Residue replacements in a minibinder against a Thiohalobacter DUF302 domain-containing protein

The binder covered a largely hydrophobic surface of the target, a DUF302 domain-containing protein from Thiohalobacter. This surface comprised one face of a β-sheet, an exposed strand edge and the helices on either side, with charged residues around the rim.

Target sequence: MDDDITSVKDSFVSALEGRNYTIVNILDVQRALENRGIEAEPIVLVEFINLSKAYLVTTSDKRFELFAPLRAAIFGEQDGVRLLILRPKFIGDTLGQEHLSDPARAVLKEFDRDLRDVAETVRNGGF

Starting binder sequence: DDDDDDDPVYNLYKDKSGNISWVNVKPNDKSWKFVLLLLLLHDIIKADDDDDDDDEETIELLKKIVKKIKKFKKKMKEEEEEQQ

This is the structural model for those sequences.
């Protein structure tokens, strides 16, 4: 795993854990593909969730399982590193906000705000 | 406010100097498809681990996904260059 990718991953994970998110898995996508004989560029997938509230969304719409746990991708690009975080707001929009219960919508909005704050923490280099 | 935009991802870039910045996600940006492709890749890898048979169809599917991922990375680079 690239040292710059590891640095971003560690900052992201630390910021998530500081906000009561659990890391479900960290997949080294490049290694997994190369173990199968497929040449790949370095990509890391981070899976995370706040279990105490995630069930409210699944209870409202079981299709949320397609997007659970929450995920971000970290990968090399030119001489730098990209962090892409799939937004819970986008997930809610994709499911159709009008089909979600009020508690489920509130949870997705809370998750989305949390991830914005996580990204800002990573950007500032602070914990 | 900023939370009401239609961007599908939060997008950060750490440059060579170690500076991290927000990247503006433009209309028609396909970065969300990139993340969804990674979700699909993860699901295929997870299913393949449950079956120790790395069949040829699974390998070919993984190769197609990797090719699409490379395409998306190229498109994201092109959009950033157009911003500048």
């Amino acid at each position: 795993m690239d040292d710059d990718i590891t640095s971003v991953k560690d900052s992201f994970v630390s910021a998530l854990e500081g906000r009561n998110y659990t890391i479900v898995n960290i997949l080294d996508v490049q290694r997994a593909l190369e173990n199968r004989g497929i040449e790949a560029e370095p990509i890391v997938l981070v899976e995370f969730i706040n279990l105490s509230k995630a069930y409210l969304v699944t209870t409202s719409d079981k299709r949320f399982e397609l997007f659970a746990p929450l995920r971000a991708a970290i990968f090399g690009e030119q001489d730098g590193v990209r962090l892409l975080i799939l937004r819970p707001k986008f997930i809610g929009d994709t499911l159709g906000q009008e089909h979600l219960s009020d508690p489920a919508r509130a949870v997705l909005k809370e998750f989305d705000r949390d991830l914005r704050d996580v990204a800002e923490t990573v950007r500032n280099g602070g914990f | 406010d900023d939370d009401d935009d239609d961007d599908p991802v939060y997008n950060l870039y750490k440059d060579k100097s170690g500076n991290i910045s927000w990247v503006n996600v433009k209309p028609n940006d396909k970065s969300w498809k990139f993340v969804l492709l990674l979700l699909l890749l993860h699901d295929i890898i997870k299913a393949d681990d449950d079956d120790d048979d790395d069949d040829e169809e699974t390998i070919e599917l993984l190769k197609k996904i990797v090719k699409k991922i490379k395409k998306f990375k190229k498109k994201m680079k092109e959009e950033e260059e157009e911003q500048q």

In the 84-residue starting design, the first strand paired with the target's backbone at Val81, Leu83 and Ile85. The second strand lay against the target helix bearing Ala119 and Arg123, while two binder helices covered the sheet face and reached target Leu33 and Ile38. Nothing was assayed, and all structures and effects on binding were predicted by a model. Each trial was built on and compared with the reference, the best design up to that point.

In trial 1, the model suggested that Asp7Thr + Phe34Met + Val35Ala left affinity about where it was. Thr7, in the opening loop, added a hydrogen bond to target Arg87. In the first helix, Met34 kept target Phe75, but both it and Ala35 lost target Leu84. Gains and losses may have balanced, and the starting design remained the reference.

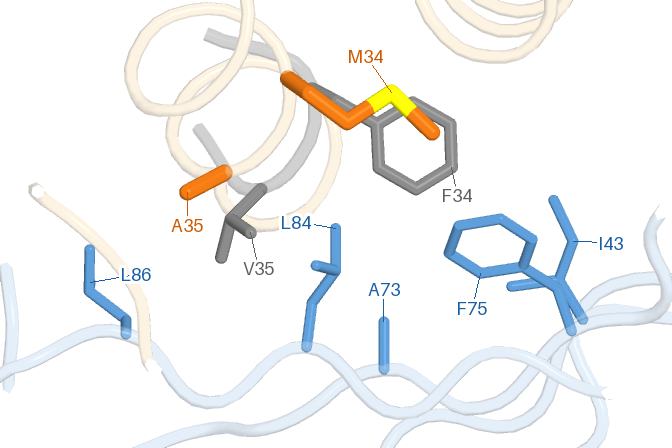
Phe34Met + Val35Ala near target Phe75, Leu84 and Leu86, with old side chains in gray, new ones in orange and target residues in blue. Here and below, any dashes link polar atoms that lie close in one sampled model; the text counts only contacts that most of the models share.

In trial 2, the binder with Tyr10Asn + Val35Ala + Leu36Lys was expected to bind far less avidly than the reference. The model could not place it reliably. Tyr10, on the first strand, had rested against target Ile85, Leu115 and Arg116 and hydrogen-bonded to Arg87 and Asp112. Since Val35Ala had been tolerated and Leu36 had no steady contact, loss of the ring was the likeliest cause, although Lys36 may have contributed.

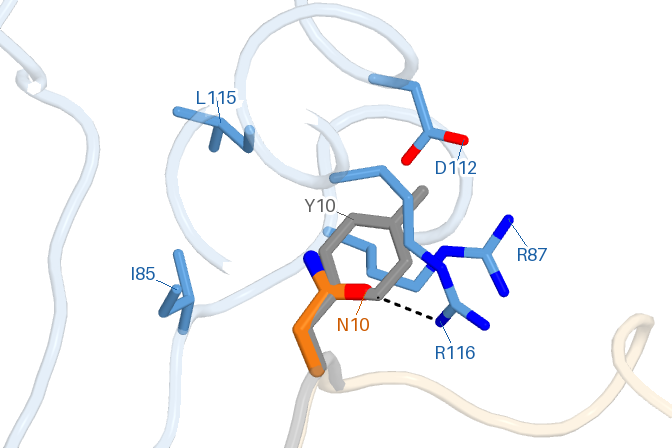
Tyr10Asn beside target Ile85, Arg87, Asp112, Leu115 and Arg116.

Introduced in trial 3, Asp5Ala + Trp22Phe + Asp43Ser gave a predicted affinity that was roughly conserved. Ala5 gave up a salt bridge to target Arg87. On the second strand, Phe22 still covered target Ala119 and Arg123, without the tryptophan's hydrogen bond to Glu120. Binder position 43 stayed off the interface. Both polar links thus appeared dispensable, but the replacements were not kept.

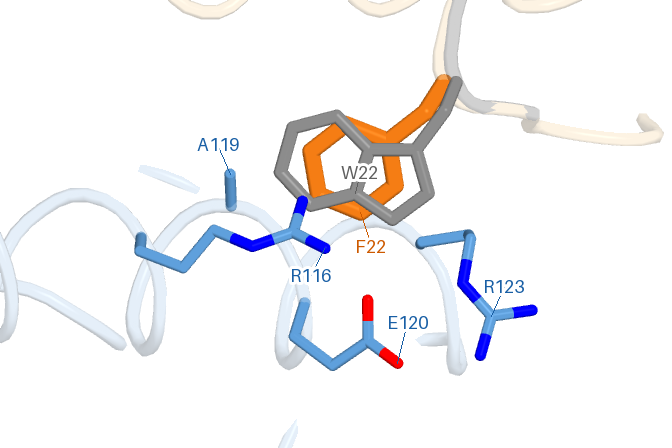
Trp22Phe against target Ala119, Glu120 and Arg123.

Trial 4 made the replacements Asp3Asn + Lys16Leu, and the computed outcome was essentially no change. Binder position 3 had no steady contact in either form. Leu16 lay against target Asp79 as the lysine had, adding a backbone hydrogen bond, so this loop apparently did not need the positive charge. The reference stood.

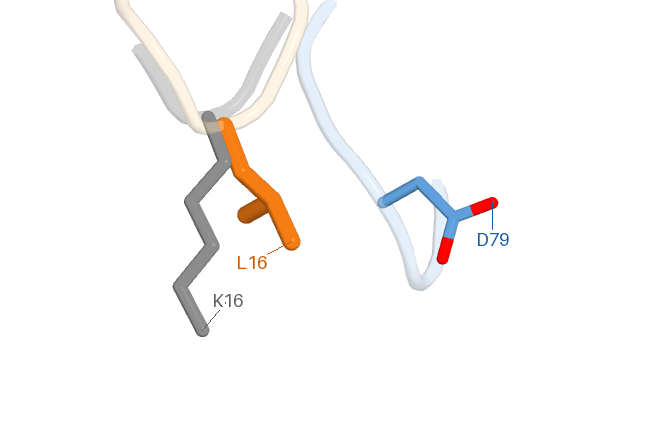
Lys16Leu next to target Asp79.

In trial 5, the model suggested that Lys14Arg + Leu38Gln lowered affinity. Arg14, on the first strand, hydrogen-bonded to target Ser7 but lost the lysine's packing against Val8. Gln38, in the first helix, still touched target Ile43, placing a polar amide against a hydrocarbon side chain. Either could have weakened hydrophobic packing.

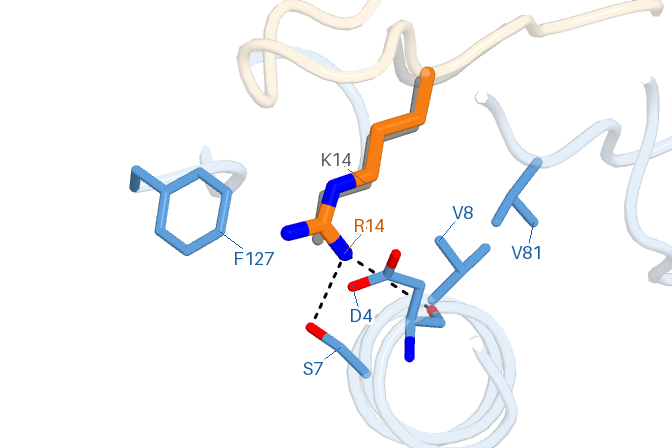
Lys14Arg near target Ser7, Val8 and Val81.

In trial 6, the binder with Leu12Phe + Lys14Arg was predicted to bind less avidly than the reference. Leu12 had sat among target Leu83, Ala119 and Val122, between the sheet and a helix. Phe12 lost Ala119, and binder Ile20 lost target Val122, suggesting that the ring fitted poorly. Arg14 again exchanged target Val8 for Ser7.

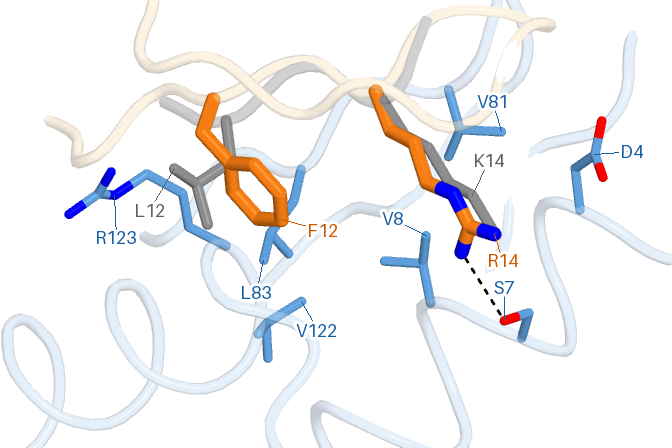
Leu12Phe + Lys14Arg with target Ser7, Val8, Leu83 and Val122.

Introduced in trial 7, Tyr13Asp + Glu80Asp compromised the modelled affinity. Tyr13, on the first strand, had covered target Gly80, Val81 and Arg82 and hydrogen-bonded to the backbone of Glu77 and Gly80. Asp13 formed a salt bridge with target Arg82 but lost most of that coverage and brought a like charge near Glu77. Binder Asp80, in the second helix, kept the bridge to Arg82, making the lost tyrosine the more plausible cause.

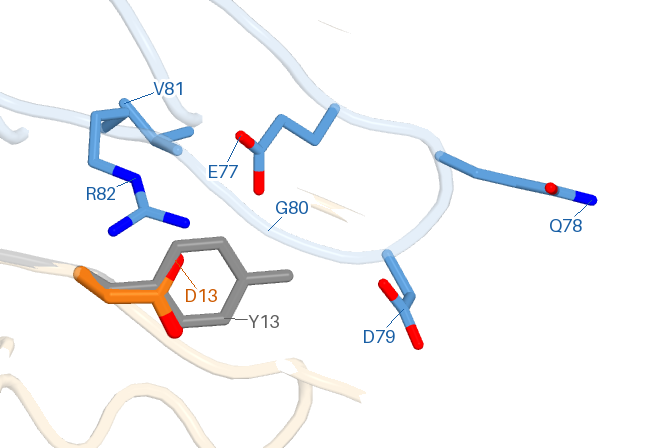
Tyr13Asp near target Glu77, Gly80, Val81 and Arg82.

Trial 8 made the replacements Leu12Phe + Leu38Phe, and the predicted outcome for binding was a decline. This time Phe12 kept target Ala119 but lost Val122, as did binder Ile20. Phe38 met target Ile43 just as leucine had, so neither ring found a new partner.

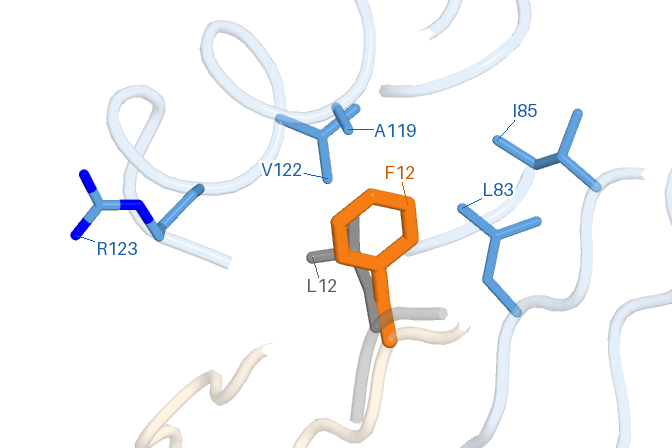
Leu12Phe among target Leu83, Ala119 and Val122.

In trial 9, the model suggested that Leu12Val + Tyr13Ile + Phe34Trp left affinity lower than before. The shorter Val12 did not reach target Val122, and Ile13 retained only target Arg82, without the tyrosine's hydrogen bonds. Trp34 kept target Phe75 and Leu84, which pointed toward the strand replacements without isolating either.

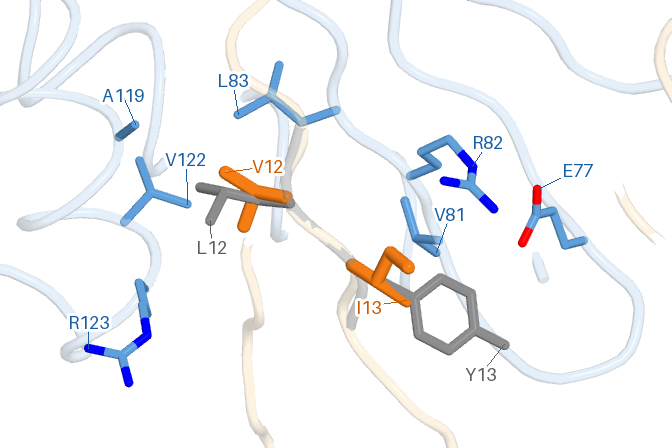
Leu12Val + Tyr13Ile near target Arg82, Leu83, Ala119 and Val122.

In trial 10, the binder with Tyr10Asp + Leu39Tyr was expected to bind far less avidly, and no dependable pose emerged. Aspartate would leave the tyrosine's site underfilled and put a negative charge near target Asp112. Leu39, in the first helix, had touched target Arg71, and the effect of replacing it could not be separated.

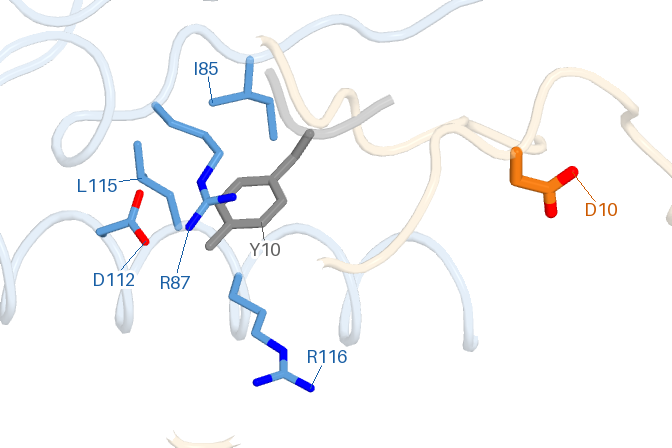
Tyr10Asp laid onto the earlier design's pose, beside target Ile85, Arg87, Asp112, Leu115 and Arg116.

Introduced in trial 11, Lys14Leu + Leu38Trp + Glu80Ser reduced the computed affinity. Leu14 packed against target Val81 instead of Val8, Trp38 reached only target Ile43, and Ser80 lost the salt bridge to target Arg82. Any of these could have contributed.

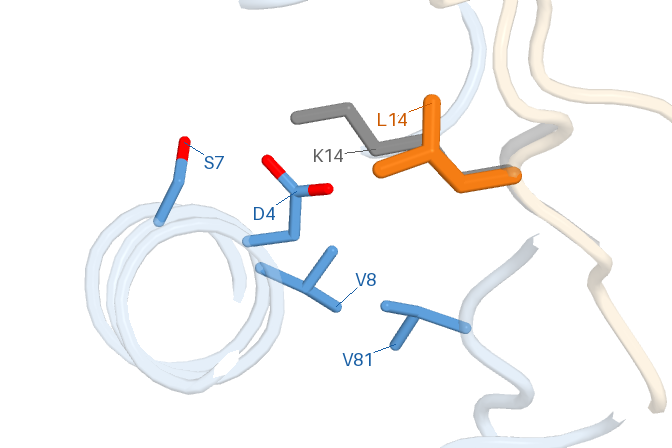
Lys14Leu near target Val8 and Val81.

Trial 12 made the replacements Asp7Leu + Tyr10Ala + Lys73Val, and the predicted outcome was a steep decline. Again the binder had no reliable placement. Asp7 had bonded to target Arg87 through its backbone, and Lys73, in the second helix, had contacted target Glu41, Phe75 and Gly76. Removal of the ring at binder position 10 was the feature shared with trials 2 and 10, suggesting that it anchored the complex.

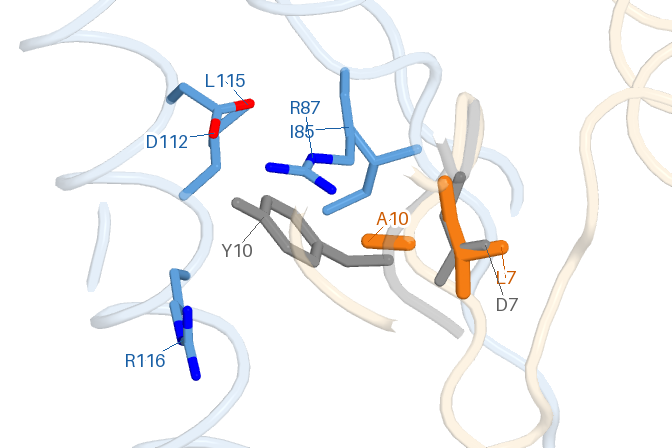
Tyr10Ala + Asp7Leu near target Ile85, Arg87, Asp112 and Leu115.

In trial 13, the model suggested that Ile20Val + Lys73Glu weakened binding. Val20, on the second strand, exchanged target Val122 for Phe127. Glu73 lost all of the lysine's contacts, including packing against target Phe75, perhaps because target Glu41 repelled it.

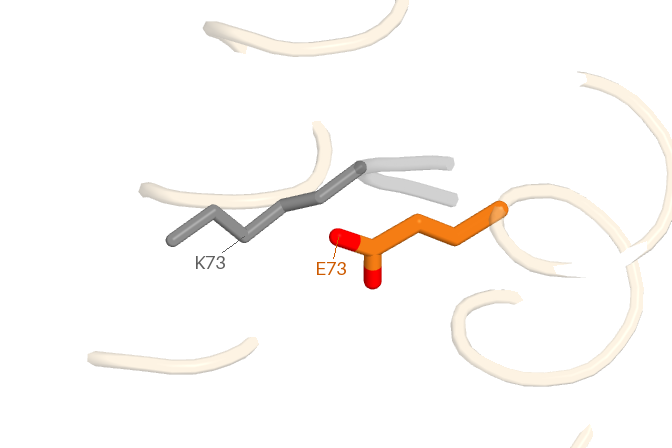
Lys73Glu, with the old binder laid onto the new pose and no target residue close enough to draw.

In trial 14, the binder with Asp3Tyr + Leu62Pro was predicted to bind less avidly than the reference. Tyr3 gained packing and a hydrogen bond with target Arg116. However, Pro62 lost the leucine's contacts with target Leu33 and Ile38, and the pose shifted. Proline lacks a backbone amide hydrogen and probably distorted the binder's second helix.

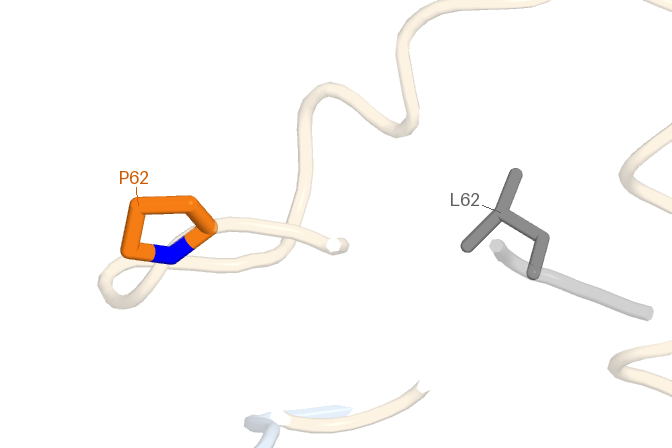
Leu62Pro, with the old binder laid onto the new pose and no target residue near enough to show.

Introduced in trial 15, Phe34Ile + Lys73Met greatly improved the predicted affinity. Ile34 kept target Leu84 while releasing Phe75. Met73 gave up the salt bridge to target Glu41 and the hydrogen bond to Gly76, but packed against Ile43 as well as Phe75. An uncharged, flexible chain probably suited this hydrophobic patch, possibly helped by the smaller residue at binder position 34. Neither replacement was tested alone, and both were carried into the new reference.

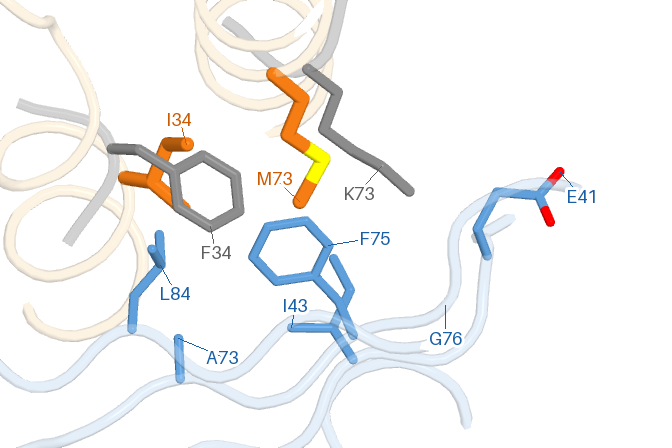
Lys73Met + Phe34Ile with target Glu41, Ile43, Phe75 and Leu84.

Trial 16 made the replacements Asp2Ser + Tyr10Phe + Leu39Phe, and the computed outcome for binding was an improvement. Phe10 retained the tyrosine's packing and its backbone pairing with target Ile85, indicating that the hydroxyl's hydrogen bonds were not essential. Phe39 extended the leucine's contact with target Arg71 to Leu45, Glu47 and Ala72, a plausible but unisolated source of the gain. Ser2, like the aspartate, had no steady contact. All three were kept.

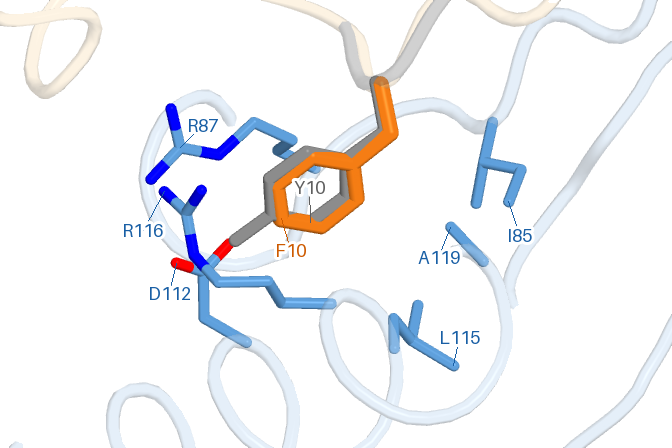
Tyr10Phe among target Ile85, Arg87, Asp112, Leu115 and Arg116.

The best design overall carried Asp2Ser + Tyr10Phe + Phe34Ile + Leu39Phe + Lys73Met. It was predicted to bind far better than the starting design, with a confidently modelled interface.

Final binder sequence: DSDDDDDPVFNLYKDKSGNISWVNVKPNDKSWKIVLLLFLLHDIIKADDDDDDDDEETIELLKKIVKKIKKFMKKMKEEEEEQQ

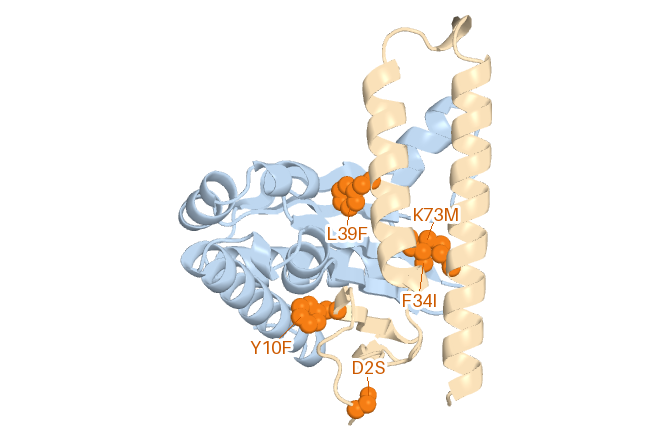
The final complex, with the target in pale blue, the binder in pale orange and side chains that differ from the start as orange spheres.

For this target, the predictions favored a strand paired along its Val81 to Ile85 edge, anchored by an aromatic ring at binder position 10. They also favored retaining binder Leu12 against target Ala119 and Val122, Tyr13 over target Gly80 and Arg82, and Lys14 against target Val8. On the sheet face, the preferred binder combination was hydrophobic: Ile34, Leu38, Phe39 and Met73, covering target Ile43, Leu45, Phe75 and Leu84. The polar side-chain bonds at binder positions 5, 10, 22 and 73 appeared expendable.

Although replacements were always tested in groups, the predictions argued most strongly against a small or polar non-aromatic residue at binder position 10. They also disfavored resizing binder Leu12, replacing Tyr13 or Lys14, a polar or bulky residue at 38, a negative charge at 73 and proline within the second helix.